Scientist: The target is GTP-dependent dephospho-CoA kinase from the Stenosarchaea group.

Target sequence: MKLTPTVEAILKRPLGVLIRGDPPQPYGILSMSFGHELPIVAVGDVVTKSLEDEGITPILSIFDGHTKRRSMNTAEELRAKADMVVSNPRSAITRELWDAIKHCDFNYRKLFIDGEEDLATLPAILFAPEGSLVVYGQPDEGIVVVHITDEKRDEVRSILAMMEGETWN

Starting minibinder: MSEEERRAREEEMVKRYKEEIREFMKELDPEGRELFLEFAESLKKMGISEYEYWKIVWRAALFILLEQKRRQ

Folding the sequences together gives this model.
């Protein structure tokens, strides 16, 4: 699947609850507000690290190692620790990425993306367990917290239908 | 605990959360108040029960206030 201008415009808006601020503030609000009781899927290197600093271990972490922060692990280190490695070019969702998330058991797994992670949020929302949270970064604003329900899954299916190319189940 | 008893307890807790949030809002600076209100408004779209909503926003208000006091 390939990103279209229509989908790009839609994704400029948060898909869930926006918590504004610079790390660690939005993660403190997340941790205090929702507690440590709900499973979390983390999309992004900074999101994963920041959640771990709050004492939260995501049930799935998705990262590509392309952060500019000096305190972050290298792409080589992250790849070496990953349970799954897939290829995903910019502005795309590959079948490889889709299938890796679809068939994930969400048992504290690490998915390294050779390429770009940004669109992995869409299959993450679609396949994450009911009632869990998907957390991703909103550039220059903060973080977005998506509560996984059938309604949210249907919203993501509608977005995916506006992408270019073949869609999958 | 019966369903009726659980509902009554939750209603009482919602009242308490609302009262405490009102007191927290008096102490929040403008930045903290704006952050709380944006979070609370966004959370309404989450489709959760009234009890869960007020519990979550109460926790957020408390955290924002405690962070403000730590900086002061």
């Amino acid at each position: 699947m390939k990103l279209t201008p229509t989908v790009e415009a839609i994704l400029k808006r948060p898909l869930g609850v926006l918590i504004r601020g610079d790390p660690p503030q939005p993660y403190g609000i997340l941790s205090m507000s929702f507690g440590h009781e709900l499973p979390i899927v983390a999309v992004g290197d900074v999101v994963t690290k920041s959640l771990e600093d709050e004492g939260i271990t995501p049930i799935l972490s998705i990262f590509d190692g392309h952060t500019k922060r000096r305190s972050m692990n290298t792409a080589e280190e992250l790849r070496a620790k990953a349970d799954m490695v897939v290829s995903n070019p910019r502005s795309a969702i590959t079948r490889e990425l889709w299938d890796a998330i679809k068939h994930c058991d969400f048992n504290y797994r690490k998915l390294f993306i050779d390429g770009e992670e940004d669109l992995a949020t869409l299959p993450a929302i679609l396949f994450a367990p009911e009632g869990s949270l998907v957390v991703y970064g909103q550039p220059d604003e903060g973080i977005v917290v998506v509560h996984i329900t059938d309604e949210k899954r249907d919203e993501v299916r509608s977005i995916l239908a506006m992408m270019e190319g073949e869609t999958w189940n | 605990m019966s369903e009726e008893e659980r509902r009554a307890r939750e209603e009482e807790m919602v009242k308490r959360y609302k009262e405490e949030i009102r007191e927290f809002m008096k102490e929040l600076d403008p930045e903290g108040r704006e952050l709380f209100l944006e979070f609370a408004e966004s959370l309404k779209k989450m489709g959760i029960s009234e009890y869960e909503y007020w519990k979550i926003v109460w926790r957020a208000a408390l955290f924002i206030l405690l962070e403000q006091k730590r900086r002061q």

Colleague: All structures and binding effects here are computed predictions, not measurements.

Scientist: Tell me what I48D+F63V does to affinity for the target.

Colleague: It sharply lowers predicted affinity. The binder's Phe63 lies against target Gly28, Ile29 and Met32, while its loop residue Ile48 grazes target His147. The variant cannot be placed reliably, so its contacts are unknown. Losing the ring or adding a charge could be responsible.

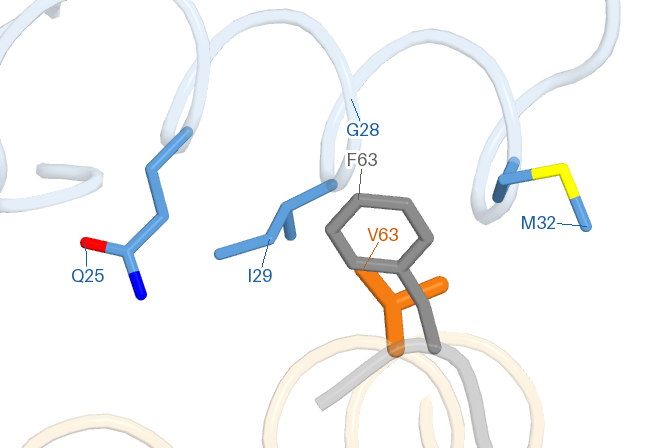
Binder change F63V near target Gly28, Ile29 and Met32, with the old side chain gray, the new one orange and target residues blue. Each close-up shows one of several predicted models, with close polar atoms joined by dashes; the description keeps to bonds found in a majority of the models.

Scientist: Good or bad for binding: F63Y?

Colleague: Good, by prediction, and it becomes the current lead. Tyr63 covers the same stretch of target helix: Gly28, Ile29 and Met32. It keeps the ring and adds a hydroxyl, though the unchanged contacts don't explain the gain.

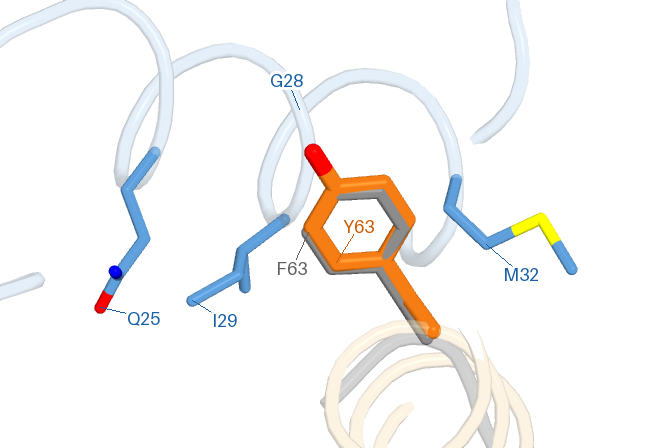
F63Y beside target Gln25, Gly28, Ile29 and Met32.

Scientist: How does Y63T stack up against the current lead?

Colleague: Far behind in predicted binding. Thr63 still reaches target Ile29 and Met32, but not Gly28. Binder Leu35 and Phe39 also lose target Ile29, and binder Leu62 loses target Met32. A broad ring probably fills the space over glycine and supports neighbouring contacts.

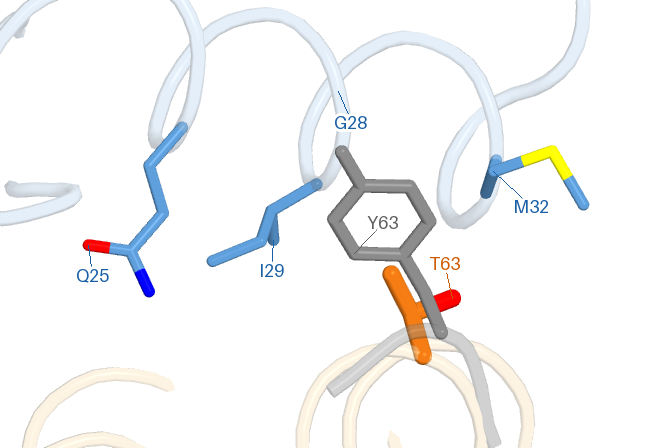
Y63T beside target Gly28, Ile29 and Met32.

Scientist: Summarise the binding consequence of L35Q.

Colleague: Essentially unaltered predicted binding, so Leu35 stays. That leucine rests against target Arg20, Gln25 and Ile29. Glutamine still touches the latter two and hydrogen-bonds to Gln25 and the Arg20 backbone, while binder Phe39 loses target Phe34. The new bonds may only repay the cost of taking an amide out of water.

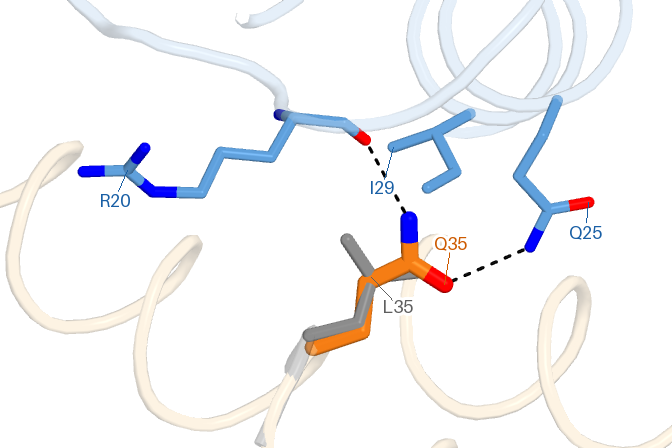
L35Q with target Arg20, Gln25 and Ile29.

Scientist: Would the binder bind better or worse after L43A+Y63F?

Colleague: Neither, it is predicted to be similar, and the current lead stays. Ala43 gives up leucine's contact with target Phe34 and just brushes Val17. Phe63 keeps tyrosine's partners, and the binder's Met46 backbone gains a hydrogen bond to target His147. Since tyrosine beats phenylalanine on its own, L43A may be compensating.

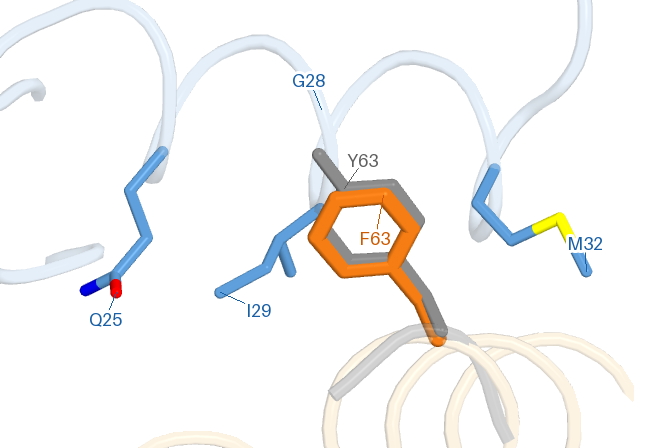
Y63F with target Gly28, Ile29 and Met32.

Scientist: Consider S42F+I56N. Does it raise, lower, or preserve binding?

Colleague: It greatly lowers predicted binding. In the current lead, Ser42 meets target Val17, and Ile56 meets target Ser33 and Phe34. No dependable arrangement emerges for the variant. Phenylalanine might crowd the target strand, or asparagine might be too polar beside Phe34.

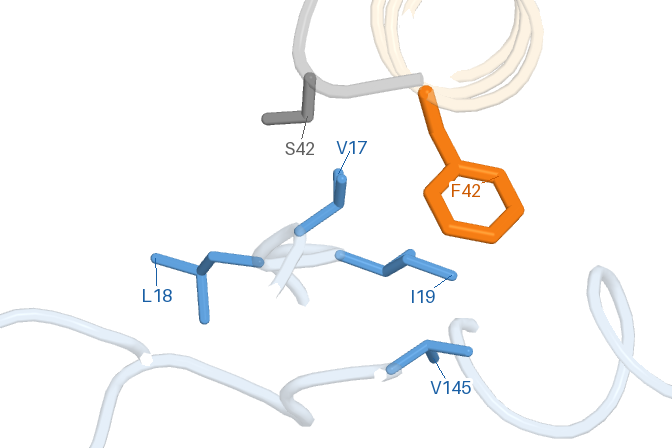
S42F near target Val17, Leu18, Ile19 and Val145.

Scientist: Tell me what I56A does to affinity.

Colleague: It raises predicted affinity and is carried forward. Isoleucine leans on target Ser33 and Phe34; alanine keeps Phe34 and hydrogen-bonds to Ser33 through its backbone. The smaller group may let the binder's third helix settle closer. The bond from binder Met46 to target His147 also appears. There are apparent costs: binder Leu35 loses target Arg20, binder Phe39 loses target Phe34, and binder Glu52 approaches the like-charged target Glu37.

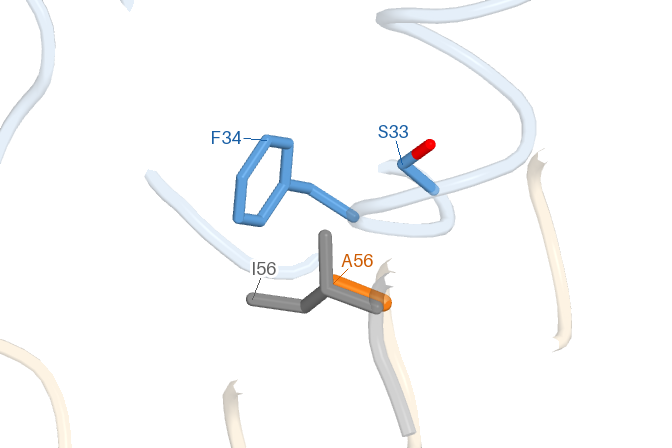
I56A beside target Ser33 and Phe34.

Scientist: Good or bad for binding: L43A+E52L?

Colleague: Good, the predictions say, and both changes join the current lead. Leu52 lies against target Glu37 and Leu38, plausibly replacing repulsion with nonpolar contact. Binder position 43 is marginal before and after. Binder Phe39 gains target Ser33 and Phe34, and binder Ile48 also reaches Phe34, although Ser33 loses its bond to binder Ala56 and contact with binder Arg59. Neither change can take sole credit.

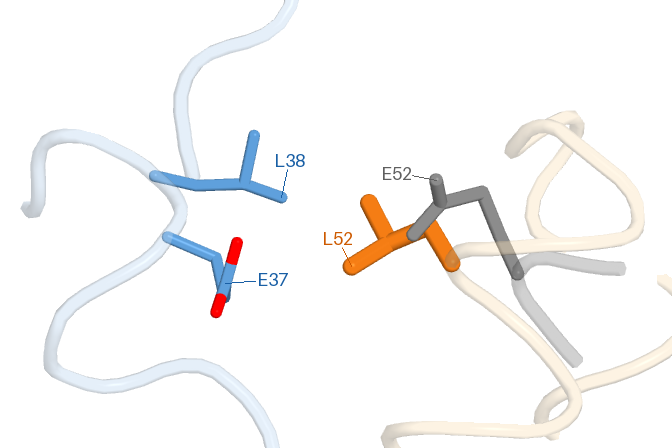
E52L beside target Glu37 and Leu38.

Scientist: How does F39M+K55Y compare with the current lead?

Colleague: It falls behind in modelled binding. Phe39, on the binder's second helix, nestles among target Val17, Ile19, Ile29, Ser33 and Phe34, whereas methionine merely skims Val17 and Ile19. Tyr55 touches target Glu37 but loses lysine's salt bridge. Binder Arg59 loses its bridge there too, bonding instead to the target's Met32 backbone. Both poorer filling and lost charge pairing could matter.

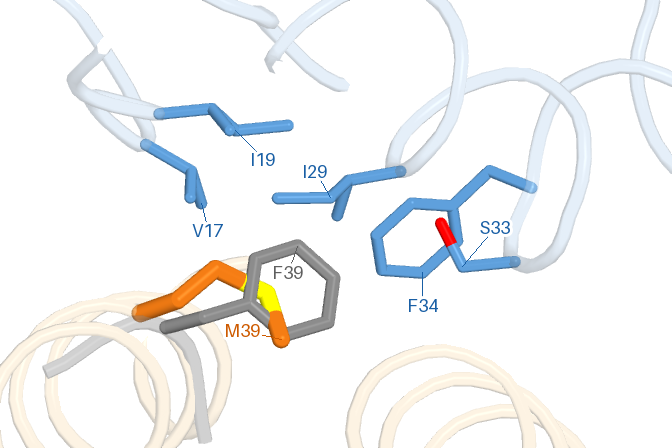
F39M among target Val17, Ile19, Ile29, Ser33 and Phe34.

Scientist: Sum up what R59F+A60Q means for binding.

Colleague: Reduced predicted binding. Phe59 keeps target Met32 and adds Ser33, but sacrifices the salt bridge to Glu37. Gln60, like the alanine it replaces, hardly engages the target. Binder Lys55 gains contact and a hydrogen bond with target Ser33, yet binder Leu35 and Phe39 lose target Ile29, and Phe39 loses target Ile19. The losses seem to outweigh the gains.

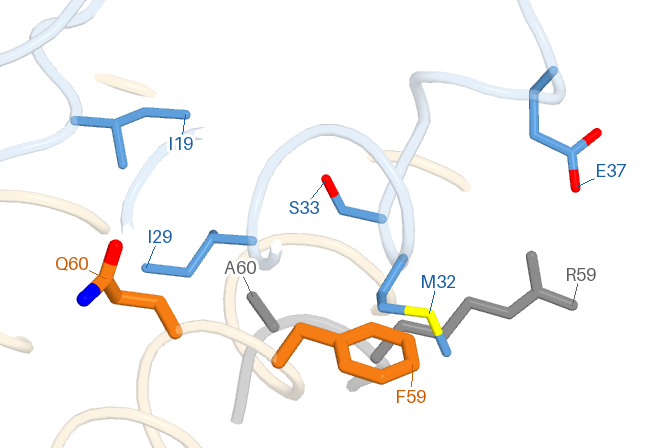
R59F+A60Q with target Ile19, Ile29, Met32, Ser33 and Glu37.

Scientist: Would binding be better or worse after R22P+S42G?

Colleague: Better, as computed, and this becomes the current lead. Position 22, in the binder's first helix, has no lasting target contact either way. Gly42 touches target Val17 less than serine does, and binder Leu52 gains target Phe34. Proline and glycine usually destabilise helices, so a subtle repositioning is only a guess; the contacts don't settle it.

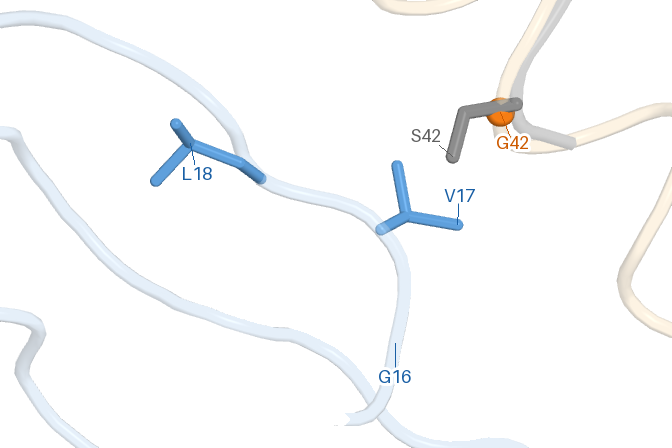
S42G beside target Gly16, Val17 and Leu18.

Scientist: Consider E67D. Does it raise, lower, or preserve binding?

Colleague: It preserves predicted binding and isn't adopted. Glu67 has no stable target partner, while the shorter aspartate hydrogen-bonds to target Gln25. Competition from water may leave that bond worth little.

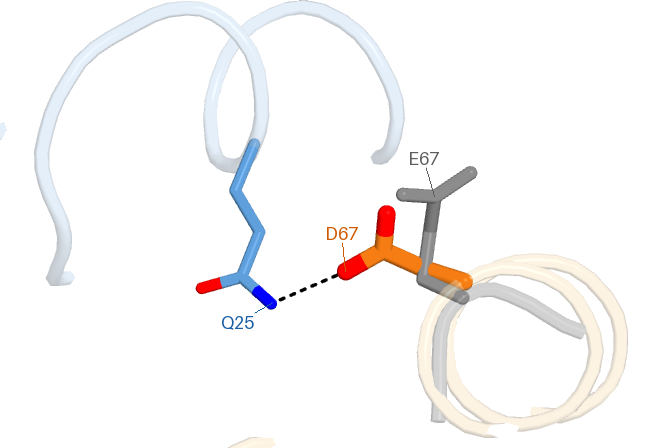
E67D near target Gln25.

Scientist: What does M25L do to affinity?

Colleague: It leaves expected affinity about the same, so Met25 stays. Neither side chain consistently reaches the target from the binder's first helix, and both are hydrophobic and similar in size.

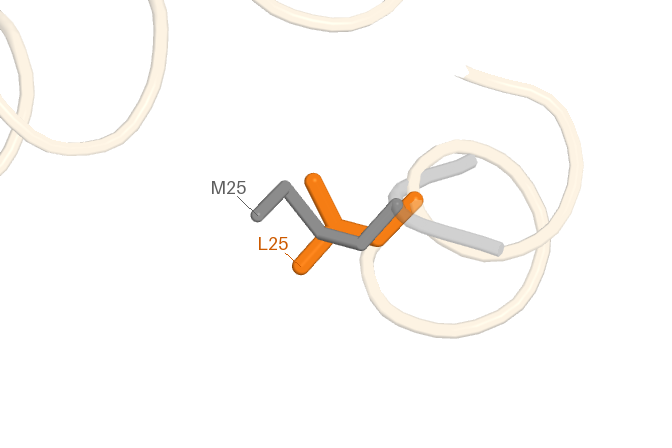
M25L, with no target residue close enough to be drawn.

Scientist: Good or bad for binding: M46I+A56V?

Colleague: Neither, by prediction, so the current lead holds. Ile46 retains methionine's contacts with target Val17, Phe34 and His147, including the backbone hydrogen bond. Val56, like alanine, meets target Ser33 and Phe34. Binder Arg59 gains target Ser33 as binder Leu52 loses target Phe34. These nonpolar swaps appear tolerated together.

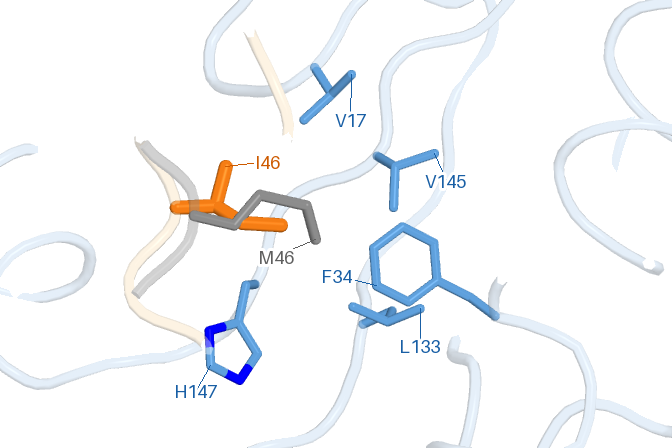
M46I near target Val17, Phe34 and His147.

Scientist: How does E38Q+A56T stack up against the current lead?

Colleague: Far behind on predicted binding. Gln38 touches and hydrogen-bonds to target Arg20, but glutamate's salt bridge is gone. Thr56 keeps target Ser33 and Phe34, with the same shifts at binder Arg59 and Leu52 as in the valine variant. Size alone is therefore an unlikely cause. The lost charge, a hydroxyl beside Phe34, or both may be to blame.

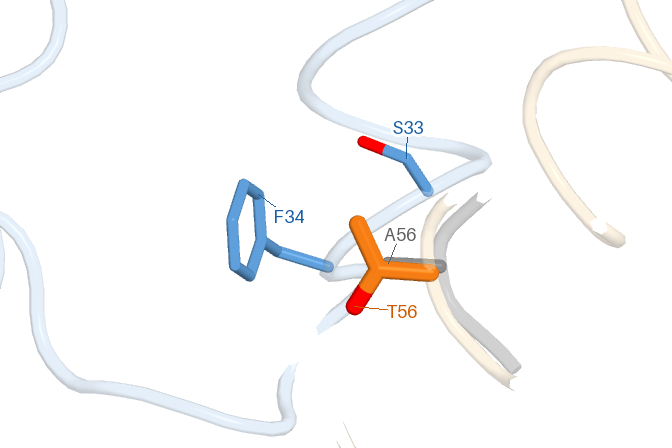
A56T beside target Ser33 and Phe34.

Scientist: Summarise the binding consequence of K26A+G32N.

Colleague: Predicted binding is about unaltered, and neither change is kept. Binder position 26 has no persistent target contact as lysine or alanine. Nor does binder Gly32, and asparagine there only grazes target Gln25, probably too lightly to matter.

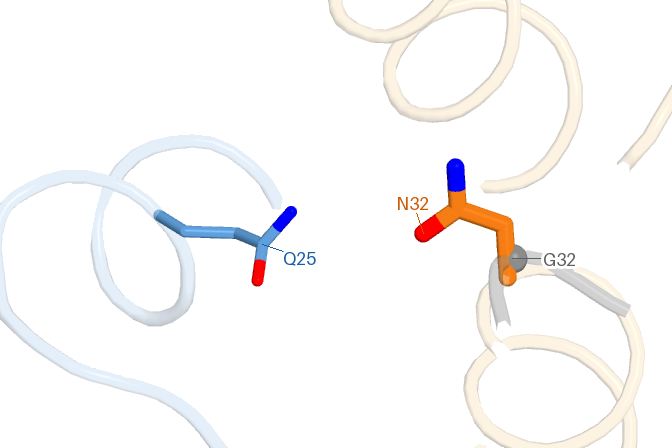
G32N near target Gln25.

Scientist: Which design comes out best overall?

Colleague: The one carrying R22P+S42G+L43A+E52L+I56A+F63Y. It is predicted to bind far better than the start, with a confidently modelled interface.

Final sequence: MSEEERRAREEEMVKRYKEEIPEFMKELDPEGRELFLEFAEGAKKMGISEYLYWKAVWRAALYILLEQKRRQ

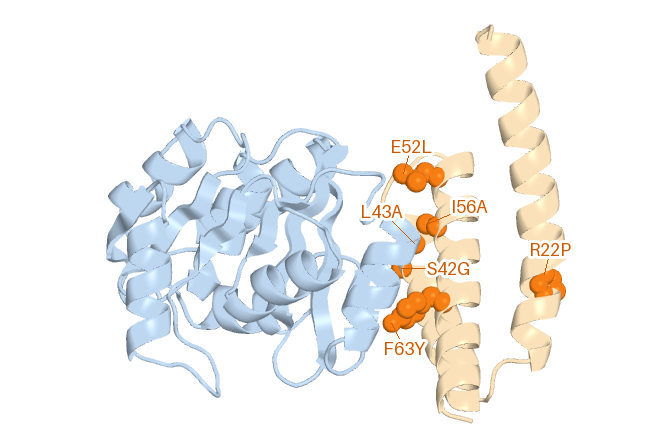
The whole final complex, with the target pale blue, the binder pale orange and side chains that differ from the start as orange spheres.

Scientist: What does this target want from a binder?

Colleague: The predictions favor a hydrophobic centre flanked by complementary charges. Binder position 63 prefers an aromatic ring, especially tyrosine, over target Gly28, Ile29 and Met32. Position 56 suits a small nonpolar residue against target Ser33 and Phe34. Single changes support both preferences.

The rest leans on contacts and mostly paired changes. Binder Phe39, Met46, Ile48 and Leu52 surround target Phe34, while binder Leu35 and Ile64 cover target Ile29. An acid at binder 38 pairs with target Arg20, and bases at binder 55 and 59 pair with target Glu37. Small residues fit at binder 42 and 43, while the separate worth of binder Pro22 is unknown.

On the binder, the predictions argue against losing the rings at 39 and 63, breaking those salt bridges, or placing an acid at 48 or 52, bulk at 42 or a polar group at 56. Extra hydrogen bonds to target Gln25 bring no clear predicted gain.